# Designing a minibinder for a Gcp-like domain-containing protein

The surface that the binder covers on its target, a Gcp-like domain-containing protein from Fonsibacter, is mostly helical, with some adjoining loop. It mixes nonpolar isoleucine, leucine and valine side chains with serines, asparagines and charged residues. The binder has 70 residues and meets this surface with its first and third helices.

Target sequence: MNRAMNSRFCSIDFTLGSLILIVKENNSDFALVKDKFSNSENFINILLNFFKQNNLKLEDLNFFMINLGPGGFVGLRNILSSIKSIALVKKIKVLGFNNFQILKSTINDQDCEKVALEVNNRFYIKDIKICDDYYSKFTVQNVLEKNSDKIVKFSKLPKYTSRNLQYILDNKLFIDIKLFPIYENI

Starting binder sequence: DKDLEKLLDEFMAIPKRKGEEFAAAGFDEQSEDMRRILRTAQRRRRQGHTASQIIQVHVRMMADFWDKHP

Structure prediction before any mutation:
Amino acid sequence: MNRAMNSRFCSIDFTLGSLILIVKENNSDFALVKDKFSNSENFINILLNFFKQNNLKLEDLNFFMINLGPGGFVGLRNILSSIKSIALVKKIKVLGFNNFQILKSTINDQDCEKVALEVNNRFYIKDIKICDDYYSKFTVQNVLEKNSDKIVKFSKLPKYTSRNLQYILDNKLFIDIKLFPIYENI
Amino acid sequence: DKDLEKLLDEFMAIPKRKGEEFAAAGFDEQSEDMRRILRTAQRRRRQGHTASQIIQVHVRMMADFWDKHP
């Protein structure tokens, strides 16, 4: 990474109901947040207009980043297919990350022991110490237990930036194979 | 939109190429599924659907293909 120019990437996140697009170009960030994005809207058209409005070209990307969840499965599956299709035709690499990695990167509470993500009235829970490990296991519960652990709960994605994404890149926390939506360990 | 039409052309080239590759390798079901995906996009274009509308269906059909043929 230090031997090459700063990488240009586009991150896509539609895990918790809002569509988040972030493009990092050298020291510049471009972002789009679209609340209440629905299946009636064309993701690819939104993506192309975002690039056009900011004078960006898909062909110039070194890679995509995509949040693979846990989150809304149907919407994520469709967006992942769109990104894989664009990546295939434009010869762009796709890197995967997950909600536990990005959520951990936003937590400043030194007393936090567990991260809980609420999706469809279920809680996806991981020890904060293993959130960076993409393949580490999480538990799923219908009710958030109030035992001895300090838990930070998210029902919506916090605002994150290319800085959080760069943390994932710099520490090689991403995956580049077997890109599938995360829905359950079991 | 011209950018979407160009992208649609690029997308349609994939099932055409993959269909031929699968057929040559003897994967007849995968080959026929690719041909069906391509023909659907071609038909909808002839019917006057926009590139955006065609792409939405095309991407969904490709996702279904990947699920069916991991």

All the structures and binding outcomes here are computed predictions, and none comes from an experiment. Each mutant is made from the parent sequence, meaning the best design so far, and is compared with it. Substitutions are always in the binder.

## Helix 3 beside the target's serines

Mutant 1 carries M62L. In helix 3 of the binder, M62 only grazes the target's S81. Hypothetically, would M62L make this binder worse at binding the target or better?

Result: Worse, by prediction. The mutant cannot be placed on the target with confidence. So light a contact does little to explain the loss, though branched leucine may fit less easily than flexible methionine.

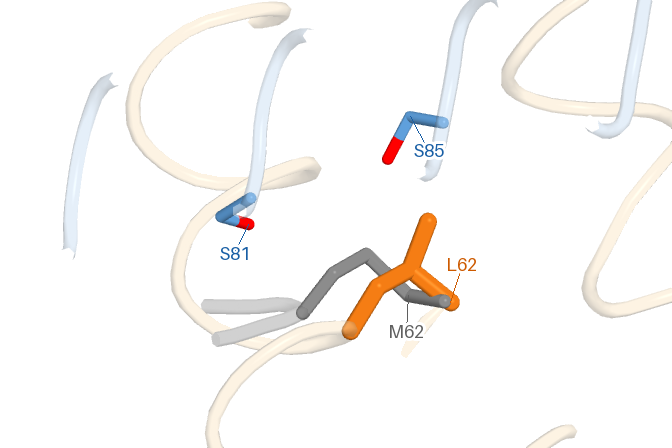
Close-up of M62L near target S81 and S85, with the old side chain in gray, the new one in orange and the target's residues in blue. Only one of the repeated predictions is pictured each time, with dashes for its possible hydrogen bonds; some don't hold up in repeat predictions, and the text doesn't count them.

Mutant 2 replaces the same methionine, at the edge of target S81, with glutamine. What is the expected affinity change for the M62Q variant?

Result: A predicted decrease. Q62 makes only a faint contact with target S85. Glutamine is unbranched but polar, and leucine is nonpolar but branched, so this position may prefer methionine's combination of flexibility and nonpolar character.

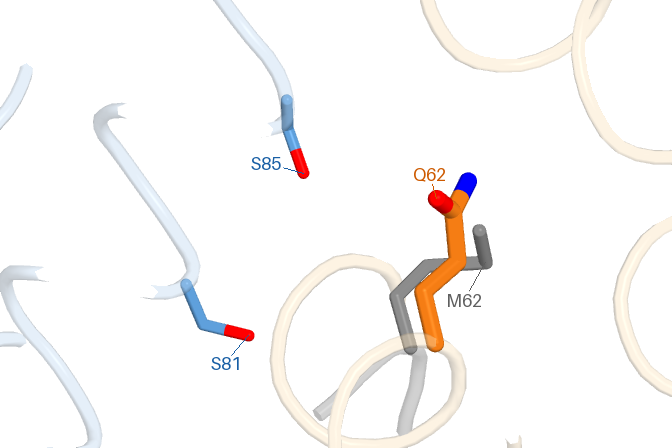
M62Q is shown with target residues S81 and S85.

## The nonpolar patch and the charged side chains

Mutant 3 changes both contacting helices. Binder F11, in helix 1, rests against a largely nonpolar patch formed by target I44, S85, I86 and V89. In helix 3, A63 brushes target R77 and S81, and D67 forms a salt bridge with R77. Is predicted binding gained or reduced with F11L+A63N+D67W?

Result: Reduced, in the model. N63 hydrogen-bonds to target S81 and W67 lies against target F73 and R77, but L11 scarcely reaches V89. The new contacts apparently fail to repay the lost packing and salt bridge, although no single substitution can be blamed.

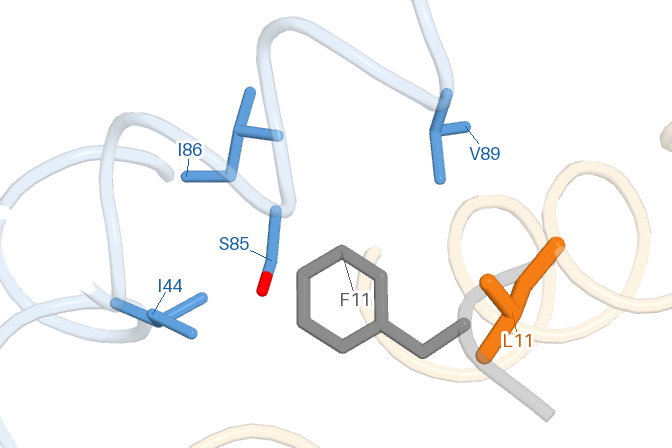
F11L is shown with target I44, S85, I86 and V89.

Mutant 4 carries E10F in helix 1. Binder E10 leans on target V89 and pairs its charge with target K90. Would E10F be expected to make binding worse or better?

Result: Far worse, by prediction, and no reliable bound arrangement emerges. Phenylalanine cannot form the salt bridge, and its rigid ring may also be too bulky for this edge of the patch.

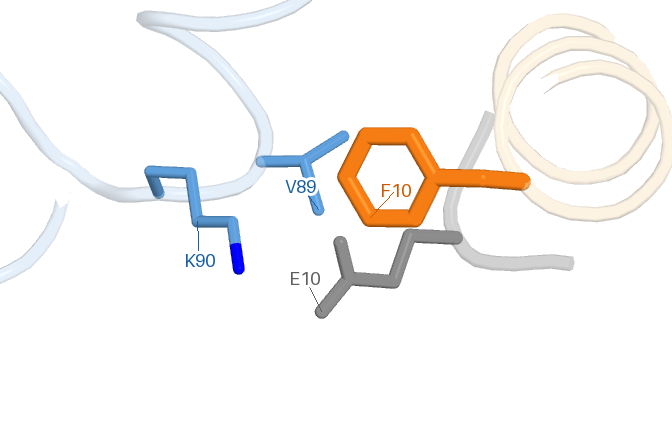
E10F is shown beside target V89 and K90.

Mutant 5 alters binder D64, a helix 3 residue that forms a salt bridge with target R77. What is the expected affinity change for the D64H variant?

Result: A computed decrease. H64 has no lasting contact with the target. Histidine is mostly uncharged at neutral pH, so the likely cause is the lost attraction to arginine, even with binder D67 still present.

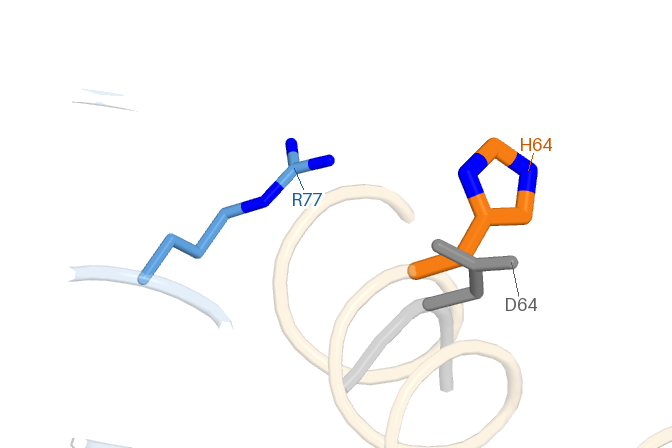
D64H is shown beside target R77.

Mutant 6 changes binder L4, which sits against target L48, and F11, which covers the patch from target I44 to V89. It also changes S52 in helix 3, which hydrogen-bonds to target N42. Is modelled binding gained or reduced with L4Q+F11L+S52Q?

Result: Reduced, by prediction. Q4 stays against L48 and adds a hydrogen bond to target N45, while Q52 bonds to N42 and touches N45. L11 keeps target S85 and V89 but loses I44 and I86. Both mutants with F11L cover less of the patch, which makes it a suspect, but neither isolates it.

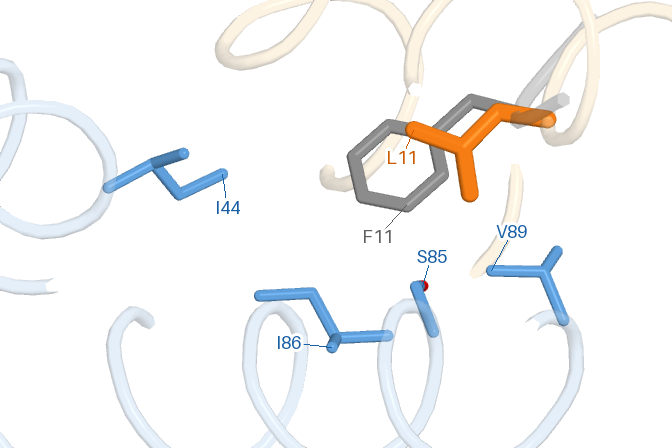
F11L is drawn among target I44, S85, I86 and V89.

Mutant 7 carries E10V, again replacing the glutamate that contacts target V89 and K90. Hypothetically, would valine here make the binder worse or better?

Result: Worse, in the model, though the loss is smaller than with phenylalanine. The binder has no dependable placement. Valine is short, branches close to the backbone and favors helices poorly, so it may offer little in exchange for the salt bridge.

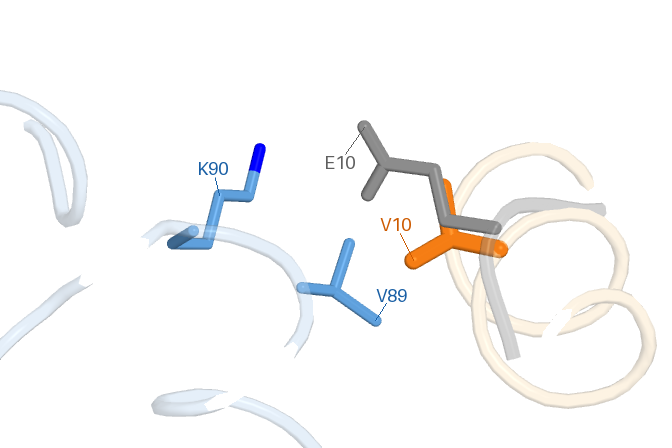
E10V is shown with target V89 and K90.

Mutant 8 puts serine in place of binder F11, whose ring lies across target I44, S85, I86 and V89. What is the expected affinity change for the F11S variant?

Result: A large predicted decrease, with no trustworthy structure for the complex. This substitution isolates position 11. A small polar side chain probably leaves the patch uncovered, giving up the benefit of burying nonpolar surface away from water.

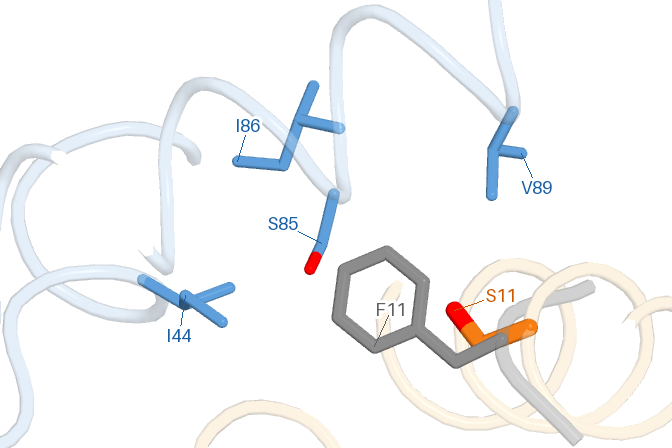
F11S is shown with target I44, S85, I86 and V89.

Mutant 9 changes binder I14, which lies one helical turn beyond F11 and contacts target L88 and V89. Is predicted binding gained or reduced with I14F?

Result: Gained, by a wide computed margin, and this mutant becomes the parent sequence. F14 rests on target L88. It acquires no new partner, so the contacts alone do not explain the gain, but the broad ring may cover the leucine more fully than isoleucine does.

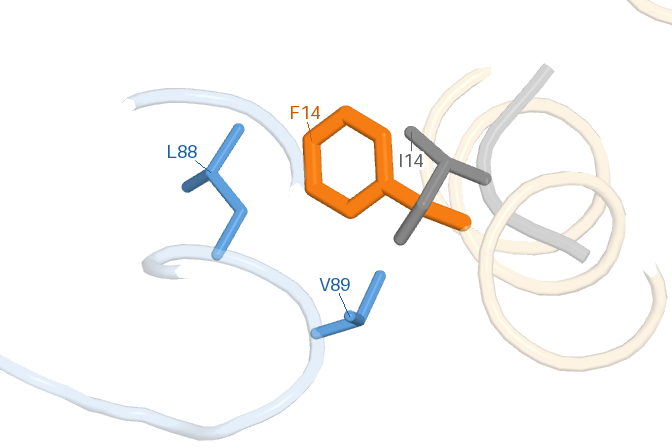
I14F is shown beside target L88 and V89.

## The binder's termini and the face of helix 1

Mutant 10 carries P15L+D67E+P70Q. Binder P15, in helix 1, has no persistent target contact. D67 pairs with target R77, and P70, in the terminal loop, just reaches target F180. Would these substitutions be expected to make binding worse or better?

Result: Far better, by prediction, and all three join I14F in the parent sequence. E67 keeps the salt bridge, Q70 settles against F180, and L15 remains without a partner. Binder F14 now also meets target V89, and binder V59 meets target N78. Removing a proline may steady helix 1, and the longer acid may reach R77 more comfortably, but the credit cannot be divided.

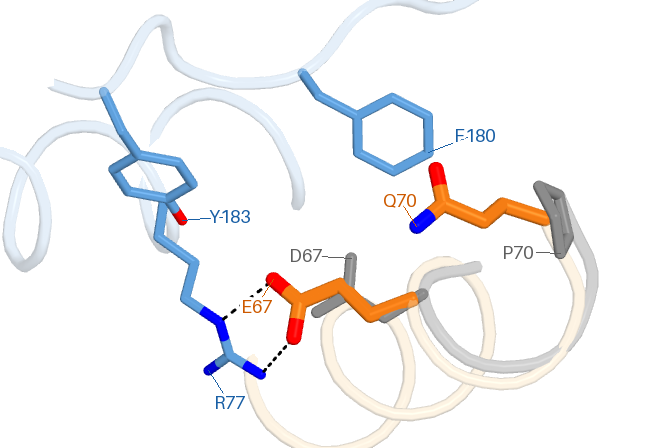
D67E and P70Q are shown with target R77, F180 and Y183.

Mutant 11 changes helix 1 of this new parent. There, D3 forms a salt bridge with target K52, L4 contacts target N45 and L48, and F11 still covers the nonpolar patch. What is the expected affinity change for the D3E+L4Y+F11V variant?

Result: A large modelled decrease. Y4 lies against target I44, N45 and L48 and hydrogen-bonds to N42 and the backbone of N45. However, E3 loses the salt bridge and only skims L48, and V11 retains just a trace of contact with target V89. Elsewhere, binder E67 adds packing against target R77, while binder V59 leaves target N78. Given F11S, the missing ring is a plausible main cause, though the other substitutions may contribute.

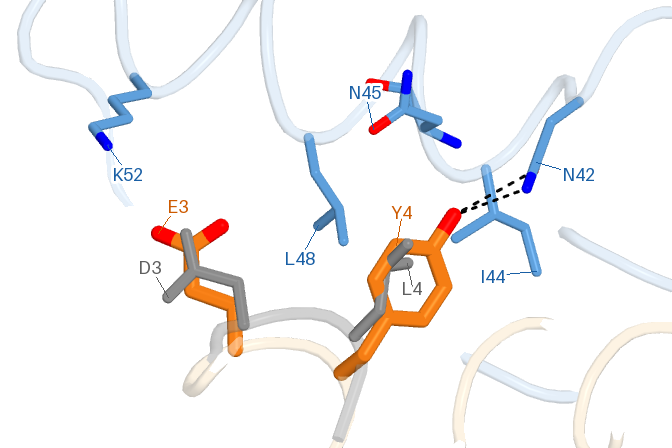
L4Y and D3E are shown with target N42, I44, N45, L48 and K52.

Mutant 12 shortens binder L7, a helix 1 residue in light contact with target I44, L48, I86, V89 and K90. Is computed binding gained or reduced with L7A?

Result: Reduced, by prediction. A7 makes no stable target contact, although binder S52 gains a backbone hydrogen bond with target N42. Leucine probably fills space between L4 and F11 on the binding face, where individually weak contacts can add up.

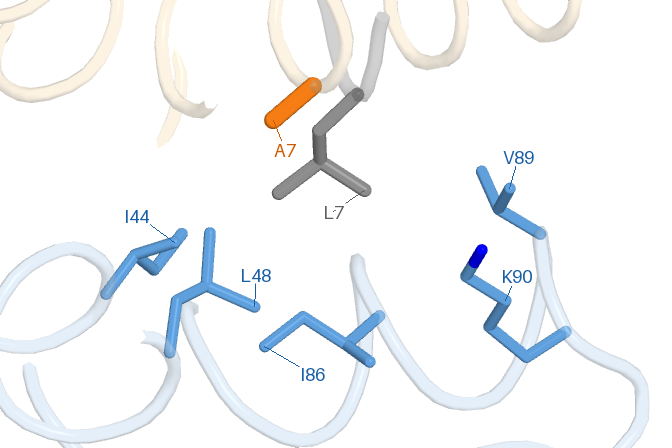
L7A is shown with target I44, L48, I86, V89 and K90.

## The polar rim and the loop around target E41

Mutant 13 carries E10L+Q30L+Q56A. Binder E10 contacts target V89 and K90, Q30 in helix 2 has no regular target partner, and Q56 in helix 3 brushes the target loop of S40, E41 and N42. Hypothetically, would this combination make binding worse or better?

Result: Neither, as predicted binding is about the same, and the parent sequence stays. L10 keeps the V89 contact without the salt bridge, and L30 stays off the target. A56 sits against E41, which also gains a salt bridge from binder R60. Leucine may suit position 10 better than valine or phenylalanine does. Alternatively, the new charge pair or the altered parent may mask a loss.

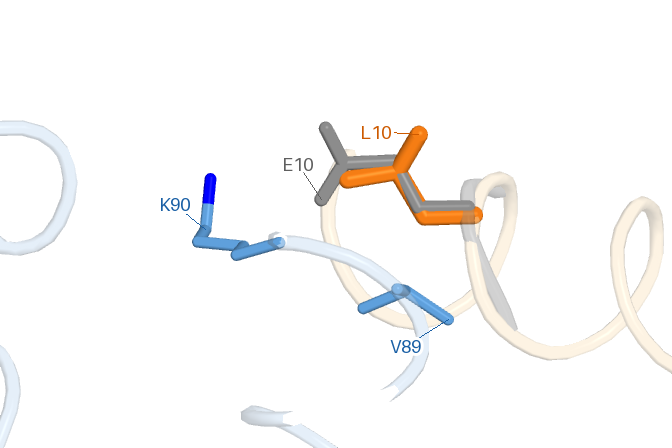
E10L is shown beside target V89 and K90.

Mutant 14 changes only binder Q56, the residue that skims target S40, E41 and N42. What is the expected affinity change for the Q56A variant?

Result: None to speak of is predicted, and the substitution is not kept. This time A56 has no consistent contact with the target, which suggests that glutamine's glancing contacts with the loop contribute little.

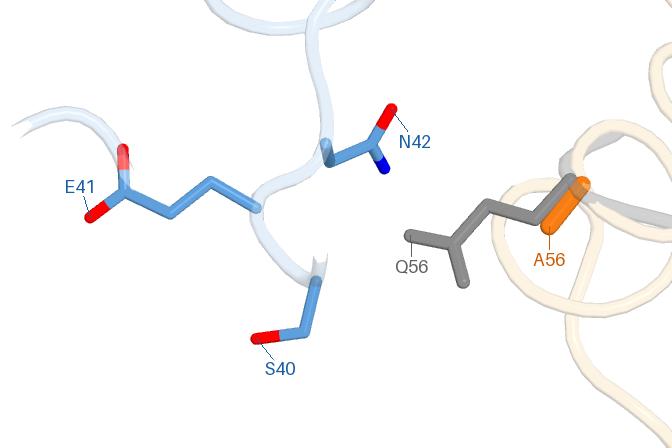
Q56A is shown with target S40, E41 and N42.

## Across helices 1 and 3

Mutant 15 replaces binder F11, on the nonpolar patch, and F14, on target L88 and V89. It also replaces E67, a salt-bridge partner of target R77. Is predicted binding gained or reduced with F11A+F14R+E67R?

Result: Greatly reduced, in the model, and the binder finds no convincing position on the target. Both rings are gone, and a positive charge replaces an acid that faces arginine in the parent. Each change could do harm, but their shares are unknown.

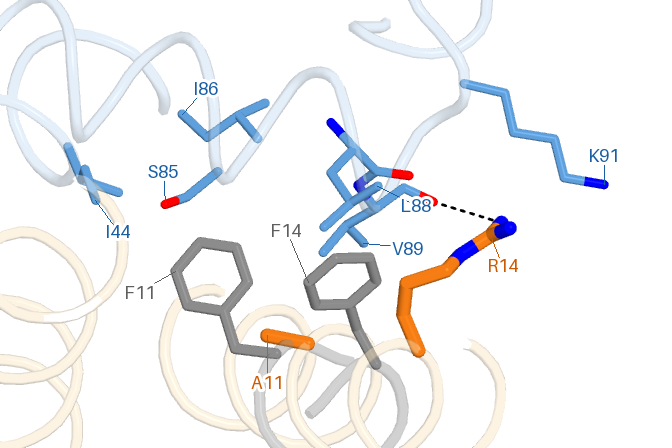
F14R and F11A are shown with target I44, S85, I86, L88, V89 and K91.

Mutant 16 carries F14H+A63I+Q70N. In the parent, F14 covers target L88 and V89, A63 touches target R77 and has a backbone hydrogen bond with S81, and Q70 rests on target F180. Would these substitutions be expected to make binding worse or better?

Result: Worse, by prediction. H14 keeps V89 but loses L88, I63 contacts target R77, N78 and S81, and N70 stays on F180. Binder D64 loses its salt bridge with R77, and binder W66 loses contact with L88. Histidine may be too small and polar to cover that leucine, and isoleucine may crowd the arginine, but neither effect is isolated.

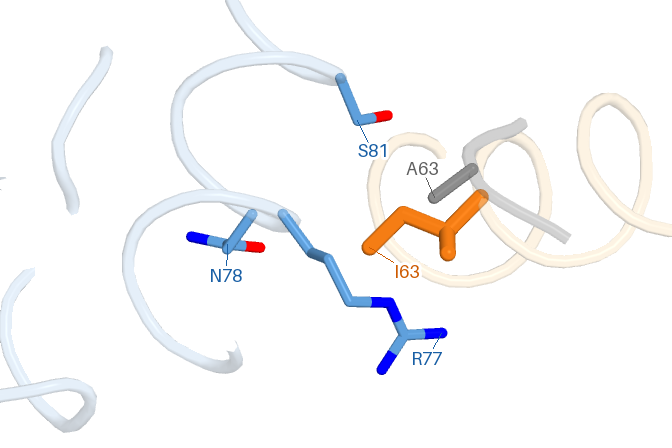
A63I is shown with target R77, N78 and S81.

Mutant 17 changes helix 3 alone. Binder V59 nestles against target N78, S81 and S82, with a backbone hydrogen bond to S81, while D64 and E67 both pair with target R77. What is the expected affinity change for the V59L+D64Q+E67F variant?

Result: A large computed decrease. L59 keeps only S82, Q64 has no firm contact, F67 merely grazes R77, and binder A63 loses its contact with R77. Elsewhere, binder S52 hydrogen-bonds to target N45, and binder K6 pairs with target E59 but comes near the like charge of target K90. Removing both acids probably loosens helix 3, in keeping with D64H, and the larger leucine may add to the problem.

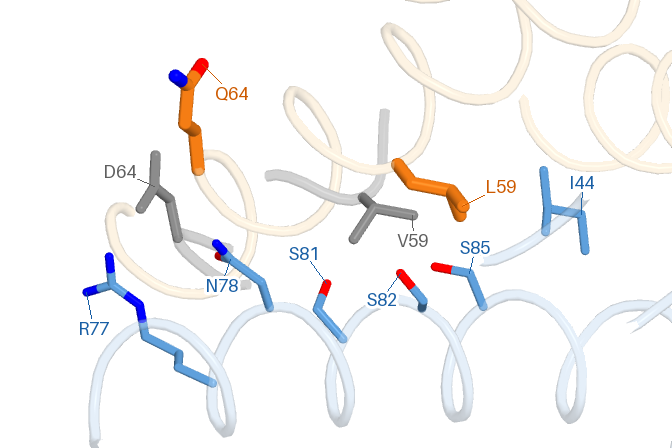
V59L and D64Q are shown with target I44, R77, N78, S81, S82 and S85.

Mutant 18 puts a positive charge at binder Q56, which lightly contacts target S40, E41 and N42. Is modelled binding gained or reduced with Q56K?

Result: Neither; it is essentially unchanged in the prediction, and the parent sequence stays. K56 only brushes target N39 and E41, forming no salt bridge. The position is probably exposed to water, where a nearby opposite charge offers little benefit.

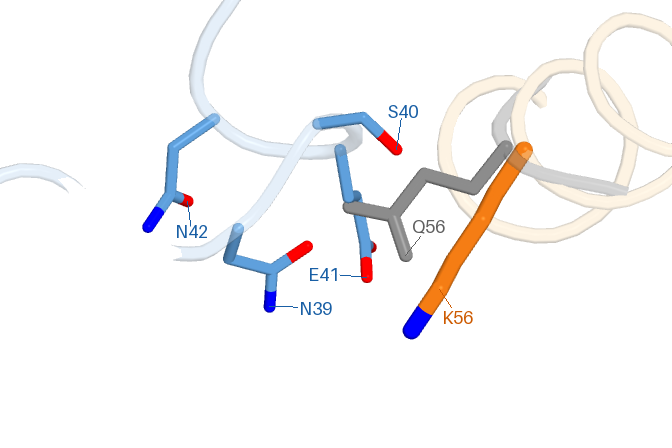
Q56K is shown with target N39, S40, E41 and N42.

## The whole interface

The best design overall is mutant 10, which differs from the start by I14F+P15L+D67E+P70Q. It is predicted to bind far better than the starting design, and its interface is modelled with confidence.

Final binder sequence: DKDLEKLLDEFMAFLKRKGEEFAAAGFDEQSEDMRRILRTAQRRRRQGHTASQIIQVHVRMMADFWEKHQ

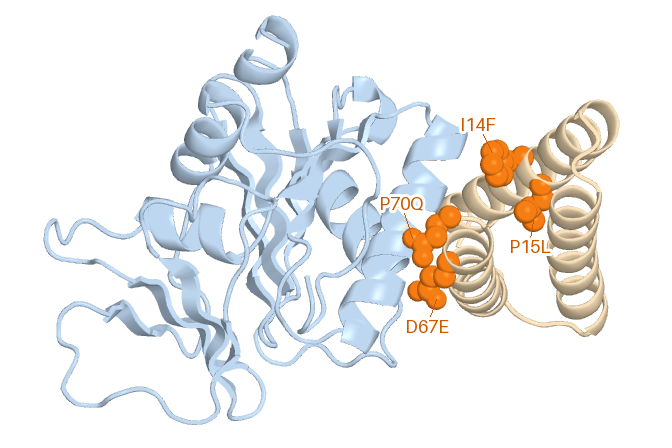
The whole final complex is shown with the target in pale blue, the binder in pale orange and the side chains that differ from the start as orange spheres.

On helix 1, the predictions favor large nonpolar side chains: phenylalanine at position 11 over target I44, S85, I86 and V89, and another at position 14 over target L88 and V89. Binder L4 and L7 extend this face toward target L48. At its edges, binder D3 and E10 pair with target K52 and K90, respectively. Glutamate is favored over valine or phenylalanine at position 10, although leucine is tolerated in one combination.

On helix 3, the predictions favor acids at positions 64 and 67 facing target R77, and methionine at position 62. The best design also keeps compact V59 and A63 beside target S81, W66 against target S81, K84 and L88, and S52 hydrogen-bonded to target N42. Binder L15, E67 and Q70, the last resting on target F180, are supported only as a group. Position 56 accepts glutamine, alanine or lysine about equally.

The predictions disfavor shrinking the side chains at binder positions 7 and 11 or removing the acids near target R77. Polar replacements at position 14 and larger residues at 59 or 63 also accompany predicted losses, though only in combinations. In these models, extra hydrogen bonds elsewhere never make up for a design's loss of the ring over the nonpolar patch.